# Minibinder against a Desulfitobacterium RNA polymerase alpha C-terminal domain-containing protein

Target, from Desulfitobacterium metallireducens: MGLVEEDNEWEESCSMVIEGKATRFICDLCQKEYSTREAAEKCQEWCQRFVDSPNLTNLKLSPRVFNALYRAKIYTVSDLKKHSEEELLVIEGFGRKSVLEVREKLKQYEEVL

Starting binder, 63 residues: SAFRRVLRLLRRQDPDAAERWADYAKEFDLNSPGDVRRLLKELAFYARDMGYHEVANAAMREQ

Predicted complex (target, then binder):
Amino acid sequence: MGLVEEDNEWEESCSMVIEGKATRFICDLCQKEYSTREAAEKCQEWCQRFVDSPNLTNLKLSPRVFNALYRAKIYTVSDLKKHSEEELLVIEGFGRKSVLEVREKLKQYEEVL
Amino acid sequence: SAFRRVLRLLRRQDPDAAERWADYAKEFDLNSPGDVRRLLKELAFYARDMGYHEVANAAMREQ
């Protein structure tokens, strides 16, 4: 009993698989884990932008429109709503079709709220 | 199929975004090296802004 149990467990536990402790840094806003403190801090700084208003990702915009807005540093729904349609038309890569998409996606988003 | 390789990485990170990017890619001629480079450049910016660094690095490498 003891001899067989100890020998068998040692042979199986003699594998070189050791539970390693990897220090993980966690963004407290989105719960993503990072191997470095700096990465987690940048994640937290980014996530802080969305504490008071949702990320534009919630509108499910096309990549074309999303990237144009992000290039213009419009990141949140509230930021987007602060711009008139005329102001949006001056954004590089933004035409009448893009403005219509924004209008429609905002309407759809607000209907779910 | 450079875009497809990067899209696979995006799909692991954010499946919903990957669907939107796959749909967007239909507006490009994936047989045109110029179109593929433009698509990958846009994806690299998106991934960097989203914090998807593996995807961003892959998109830049494939350009």

The site is a target loop around Lys60 and the helical surface beside it. On binder helix 2, Arg20, Trp21 and Tyr24 gather around target Pro63, and Glu27 pairs with target Arg64. On binder helix 3, Glu42, Tyr46, Asp49 and Met50 cover target Thr57, Phe66, Asn67 and Tyr70.

All structures and outcomes here come from computation, not experiment. Each step changes the reference, meaning the best binder so far.

## The faces of helices 2 and 3

The binder bearing Tyr46Ser + Gly51His is predicted to fall far short of the reference, here the starting design. Tyr46 lies against target Phe66, while loop residue Gly51 has no lasting contact. The variant cannot be placed reliably. Losing the ring is a plausible cause, but this step does not separate the changes.

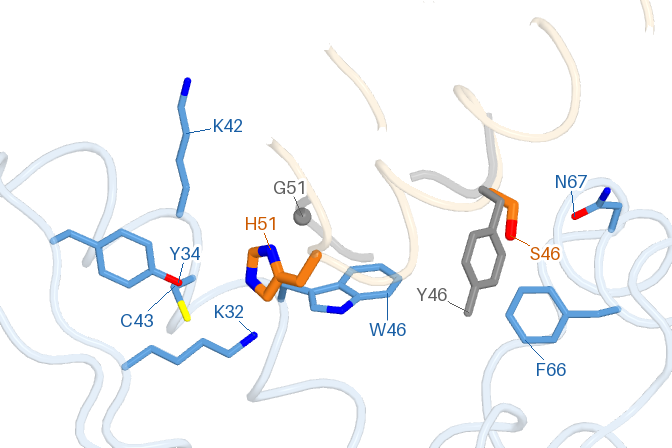
Tyr46Ser + Gly51His near target Trp46, Phe66 and Asn67, with old side chains in gray, new ones in orange and target residues in blue. Dashes in these pictures mark polar contacts in a single prediction; the text follows the consensus of the predictions, so the two can differ.

If Glu27Met were made, binding would probably be severely compromised. Glu27, on helix 2, forms a salt bridge with target Arg64, which neutral methionine cannot do. No dependable bound structure emerges, suggesting that the charge pair helps position the helix.

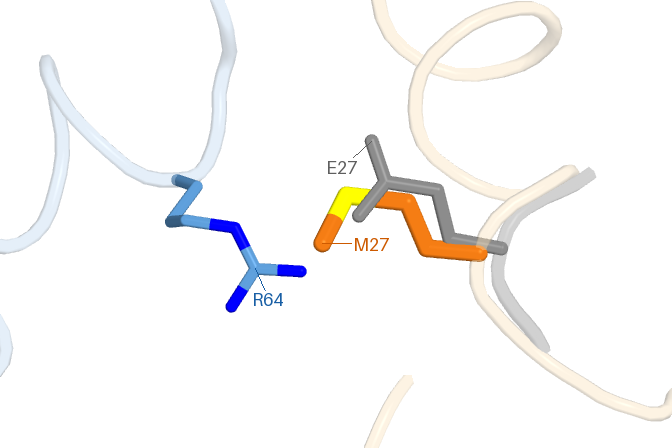
Glu27Met overlaid on the reference pose beside target Arg64.

In predicted binding, the Trp21Leu + Met50Asp variant is badly impaired, and its placement is uncertain. Trp21 rests on target Pro63, and Met50 on target Thr57 and Phe66. Putting aspartate's charge against that largely nonpolar patch may be costly, though the smaller side chain at 21 could also contribute.

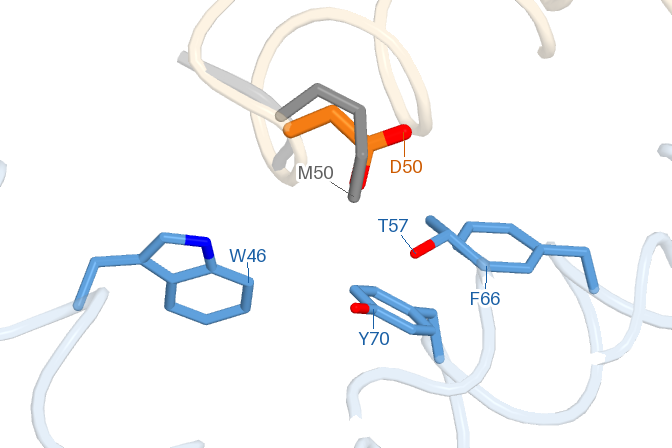
Met50Asp overlaid on the reference pose near target Thr57, Phe66 and Tyr70.

## The rim by target Lys60 and Trp46

The Asp16Glu + Gly51His variant is expected to associate with the target more readily than the reference. Neither original residue has a stable contact. On helix 2, the longer Glu16 reaches target Lys60 to form a salt bridge, while His51 settles against target Trp46. Binder Arg20 also gains a hydrogen bond to the backbone of target Leu61. Either change could supply the benefit, and both enter the new reference.

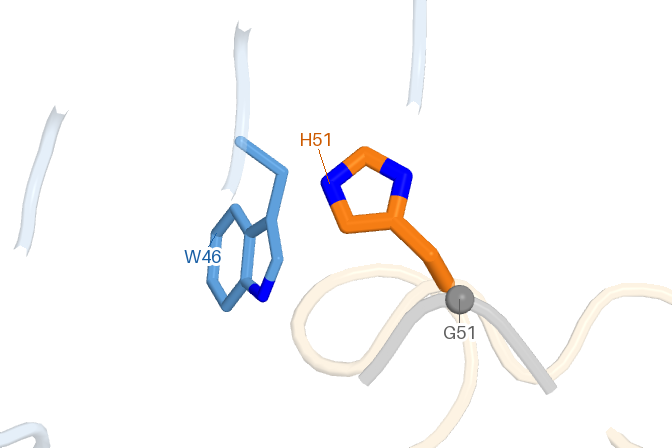
Gly51His beside target Trp46.

## Helix 3 over target Phe66 and Asn67

Under Tyr46Ser alone, the modelled interface becomes much weaker. Small, polar serine cannot replace the ring that covers target Phe66, and the binder has no well-defined position. His51 is already in the reference, so this step isolates the cost of serine at 46.

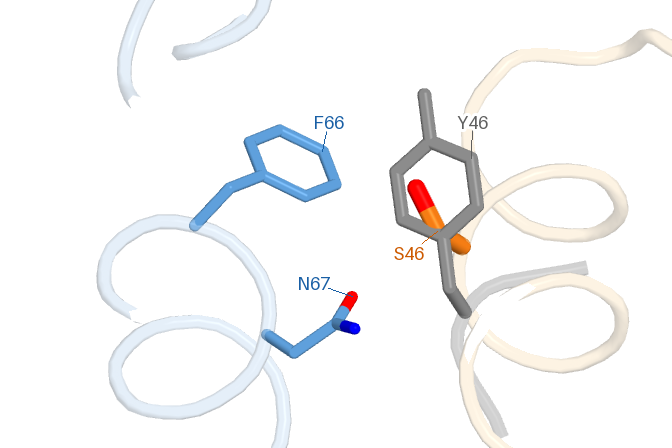
Tyr46Ser near target Phe66 and Asn67.

The binder bearing Glu42Asp underperforms the reference by a wide margin in the prediction, with no trustworthy pose. Glu42 hydrogen-bonds to target Asn67 through its backbone, which aspartate could also do, so the contacts leave the result unexplained. Shorter reach or aspartate's poorer fit in helices may matter.

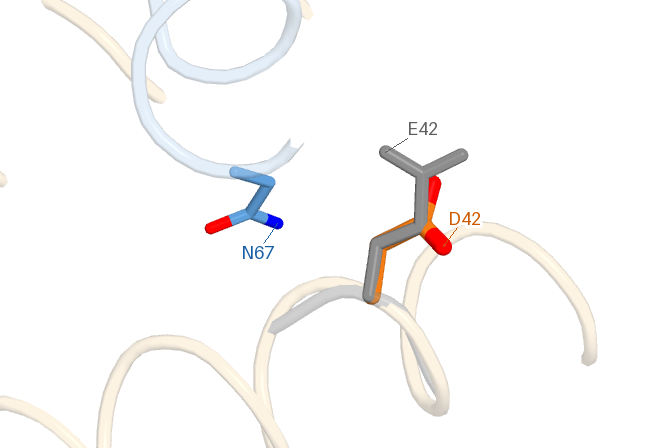
Glu42Asp overlaid on the reference pose beside target Asn67.

With Tyr46Trp, binding would probably suffer greatly. The new ring still meets target Phe66, but neighbouring contacts disappear: binder Glu42 loses its bond to target Asn67, Met50 leaves target Phe66, and His51 leaves the target's own Trp46. The larger ring seems to disturb how helix 3 sits.

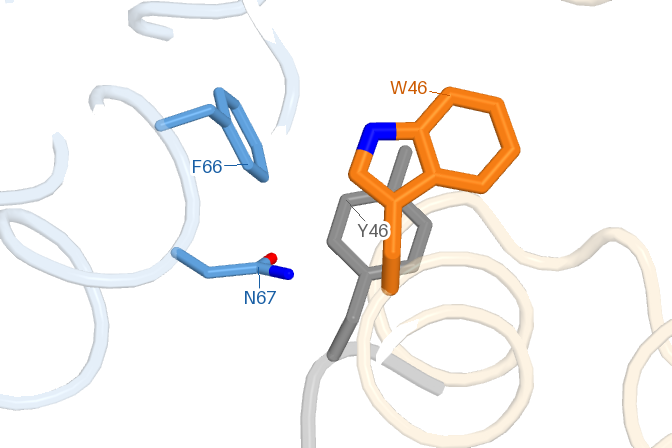
Tyr46Trp near target Phe66 and Asn67.

As far as computed binding goes, the Tyr46His + Met50Ile variant is severely impaired. Both original side chains touch target Phe66, and the variant finds no reliable placement. Histidine is smaller and more polar than tyrosine, and branched isoleucine lacks methionine's flexible reach. Either could spoil the fit.

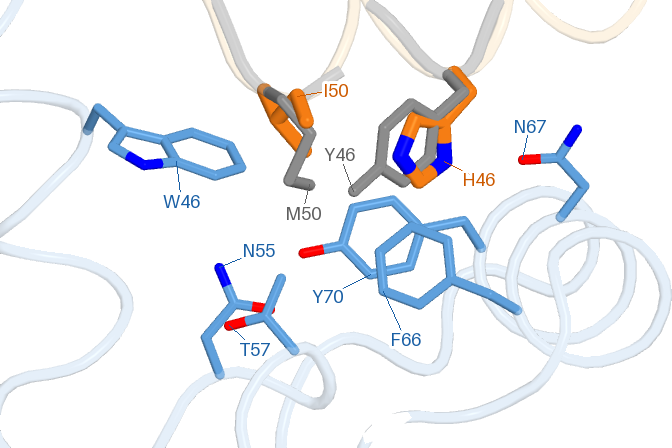
Tyr46His + Met50Ile overlaid on the reference pose near target Thr57, Phe66, Asn67 and Tyr70.

## Helix 2 over target Pro63 and Arg64

The target is predicted to bind the Tyr24Phe variant more readily than the reference. Phenylalanine keeps tyrosine's packing against target Pro63 and Arg64, so the hydroxyl appears dispensable. On helix 3, binder Phe45 now engages target Asn67, Tyr70 and Arg71, although Arg20 loses its bond to target Leu61. A small shift in seating may explain the gain. Phe24 is carried forward.

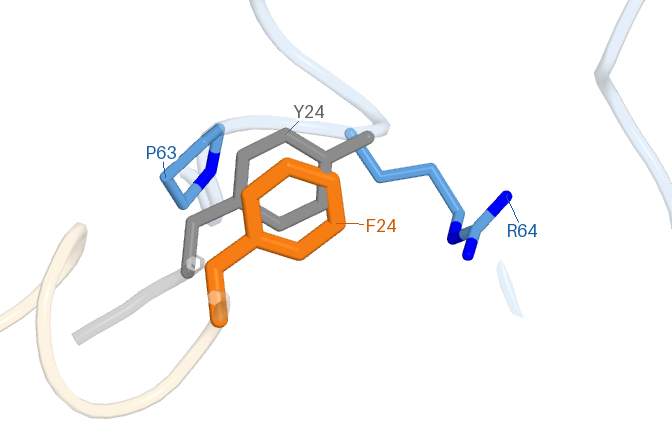
Tyr24Phe beside target Pro63 and Arg64.

## The end of helix 3 and its loop

Under Arg48Glu + His51Gly, the interface is expected to become stronger. Position 48 has no consistent target contact with either side chain, and restoring Gly51 gives up only a glancing touch on target Trp46. Direct contacts therefore do not explain the gain. A more negative binder may suit this basic site, or glycine may suit the loop. Both changes join the reference.

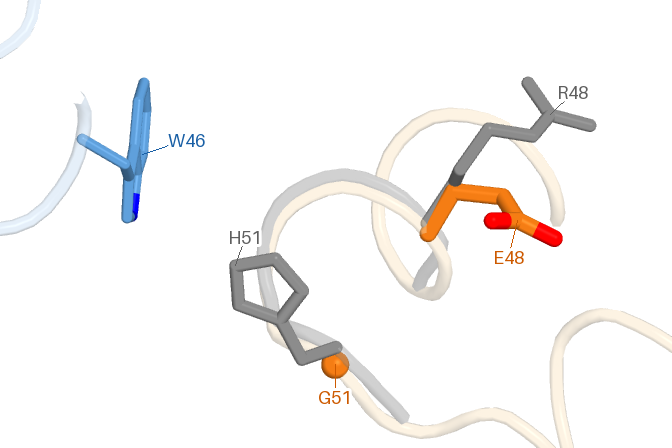
Arg48Glu + His51Gly, with target Trp46 shown.

## Facing target Lys60, Arg64 and Arg71

The binder bearing Glu27Asp + Glu42Lys is predicted to do far worse than the reference. The shorter Asp27 only grazes target Arg64, losing the salt bridge. In the current reference, Glu42 hydrogen-bonds to target Asn67 and pairs with target Arg71; Lys42 merely rests on Asn67 and brings a positive charge close to Arg71. Binder Phe45 loses its packing too. New contacts, from binder Tyr46 to target Thr57, Glu48 to target Lys32 and Asp49 to target Trp46, evidently do not compensate.

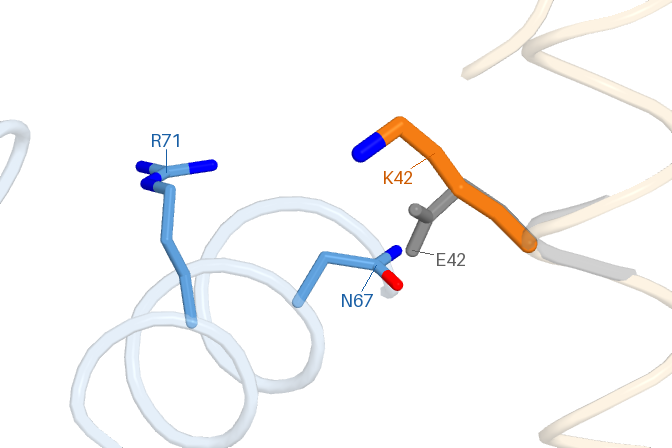
Glu42Lys near target Asn67 and Arg71, with the reference binder overlaid on the variant's pose.

Making Glu16Arg + Phe45Met would probably compromise binding heavily, and no convincing complex is obtained. Arginine puts a like charge where Glu16 pairs with target Lys60. Methionine removes the flat ring lying against target Asn67, Tyr70 and Arg71. Both are plausible liabilities, and their shares are unknown.

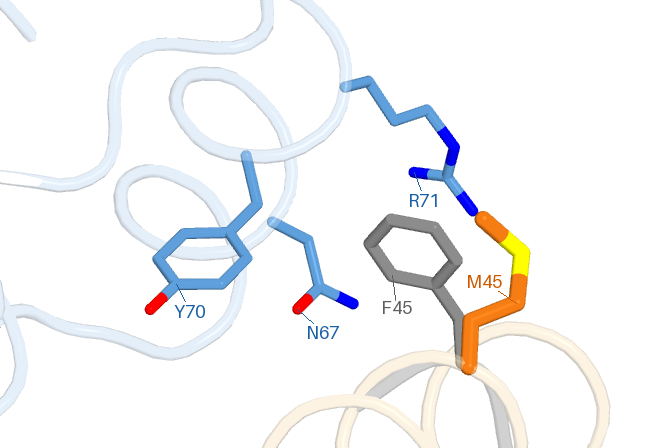
Phe45Met overlaid on the reference pose near target Asn67, Tyr70 and Arg71.

## Helix 3 beside target Tyr70

In predicted binding, the Glu48Arg + Asp49Val variant is essentially unchanged. Position 48 again stays clear of the target. Val49 keeps aspartate's contact with target Tyr70 and adds target Phe66, but binder Met50 loses a contact it has acquired with Tyr70. These effects may cancel, or both positions may simply be tolerant. The reference keeps Glu48 and Asp49.

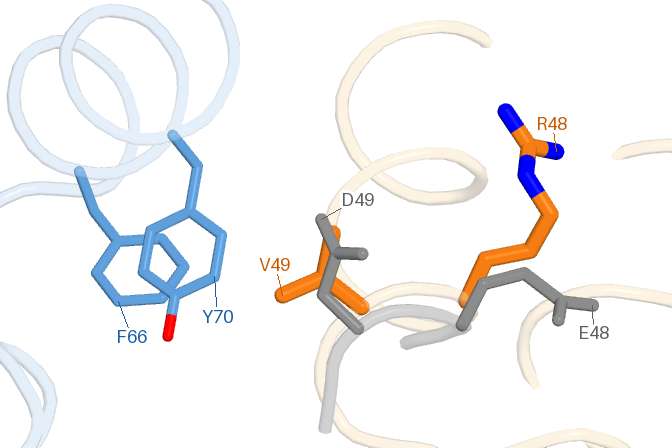
Glu48Arg + Asp49Val, with target Phe66 and Tyr70 shown.

The Phe45Leu + Tyr46His variant is expected to associate far less readily than the reference, and its position on the target is unresolved. Leucine lacks the flat face that Phe45 presents to target Asn67, Tyr70 and Arg71, and histidine offers target Phe66 a smaller, more polar ring. Both variants containing His46 fare poorly, but neither tests it alone.

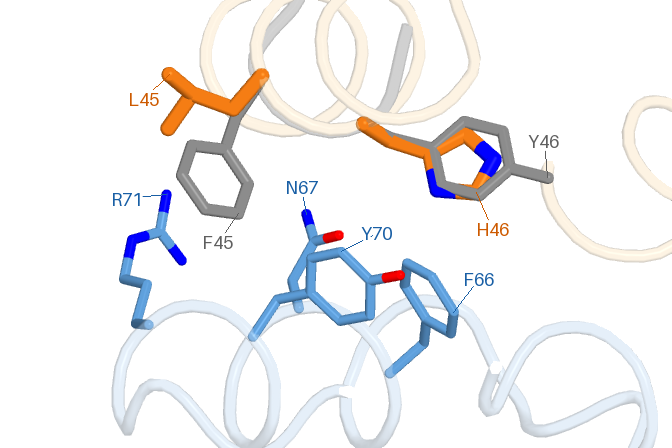
Phe45Leu + Tyr46His overlaid on the reference pose near target Phe66, Asn67, Tyr70 and Arg71.

## Around target Pro63 and the preceding loop

Under Trp21Thr, the computed interface becomes stronger. Threonine only brushes target Pro63, where tryptophan lies against it, and binder Tyr46 now reaches that proline. Binder Arg20 trades its Pro63 contact for hydrogen bonds to the backbone of target Lys60 and Leu61, while Met50 leaves target Tyr70. Removing bulk may let these neighbours settle more favorably. This also hints, without proving it, that Met50Asp is the greater problem in Trp21Leu + Met50Asp. Thr21 is carried forward.

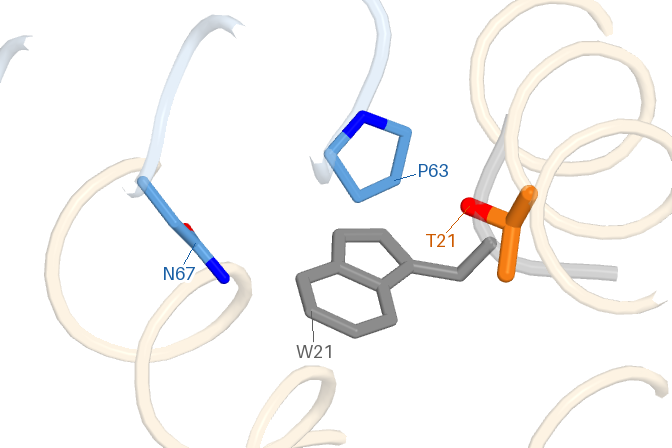
Trp21Thr near target Pro63 and Asn67.

The binder bearing Tyr46Trp, now alongside Thr21, is predicted to underperform the reference greatly. Tryptophan keeps tyrosine's contacts with target Pro63 and Phe66, adds target Ser62 and hydrogen-bonds to the backbone of target Leu61. However, binder Glu16 and Arg20 both abandon target Lys60. They pair with target Lys105 and Glu104 respectively, which also leaves Arg20 near the like charge of Lys105. As before, the larger ring seems to gain its place at the expense of other contacts.

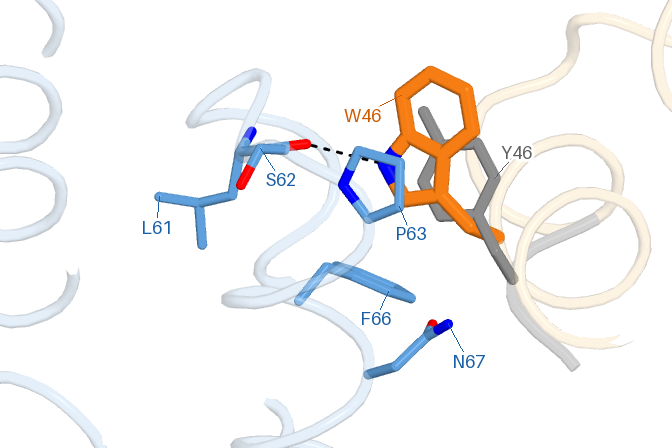
Tyr46Trp near target Leu61, Ser62, Pro63, Phe66 and Asn67.

## The whole interface

The best design carries Asp16Glu + Trp21Thr + Tyr24Phe + Arg48Glu, with Gly51 restored. It is predicted to bind far better than the starting binder, and its interface is modelled with confidence.

Final binder: SAFRRVLRLLRRQDPEAAERTADFAKEFDLNSPGDVRRLLKELAFYAEDMGYHEVANAAMREQ

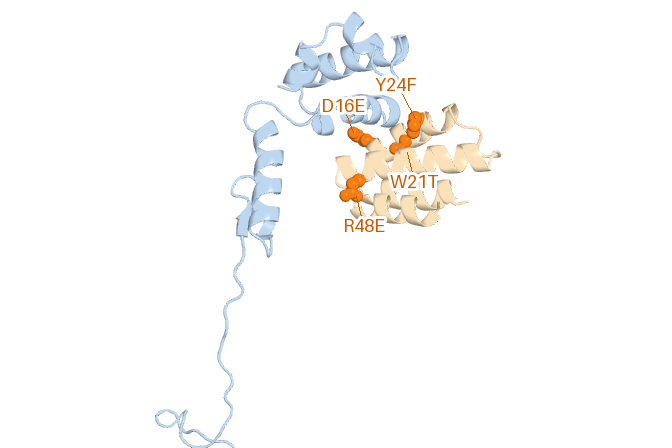
The final complex, with the target in pale blue, the binder in pale orange and side chains that differ from the start as orange spheres.

The predictions favor a binder with an aromatic centre and acidic edges. Tyrosine at binder position 46 covers target Pro63 and Phe66, where serine appears too small and tryptophan too large. Phenylalanine at 24 suits target Pro63 and Arg64. Phe45 against target Asn67, Tyr70 and Arg71, and Met50 against target Thr57 and Phe66, also look worth keeping, although they are only replaced in combination with other changes.

At the edges, the models favor glutamates at binder positions 16, 27 and 42, facing target Lys60, Arg64 and Arg71 respectively. Arg20 holds the target loop's backbone, apparently helped by a small threonine at 21, while positions 48 and 49 seem more permissive. The things to avoid are shortening, neutralizing or reversing those glutamates, putting charge at 50, and adding bulk that gains local contacts while displacing its neighbours.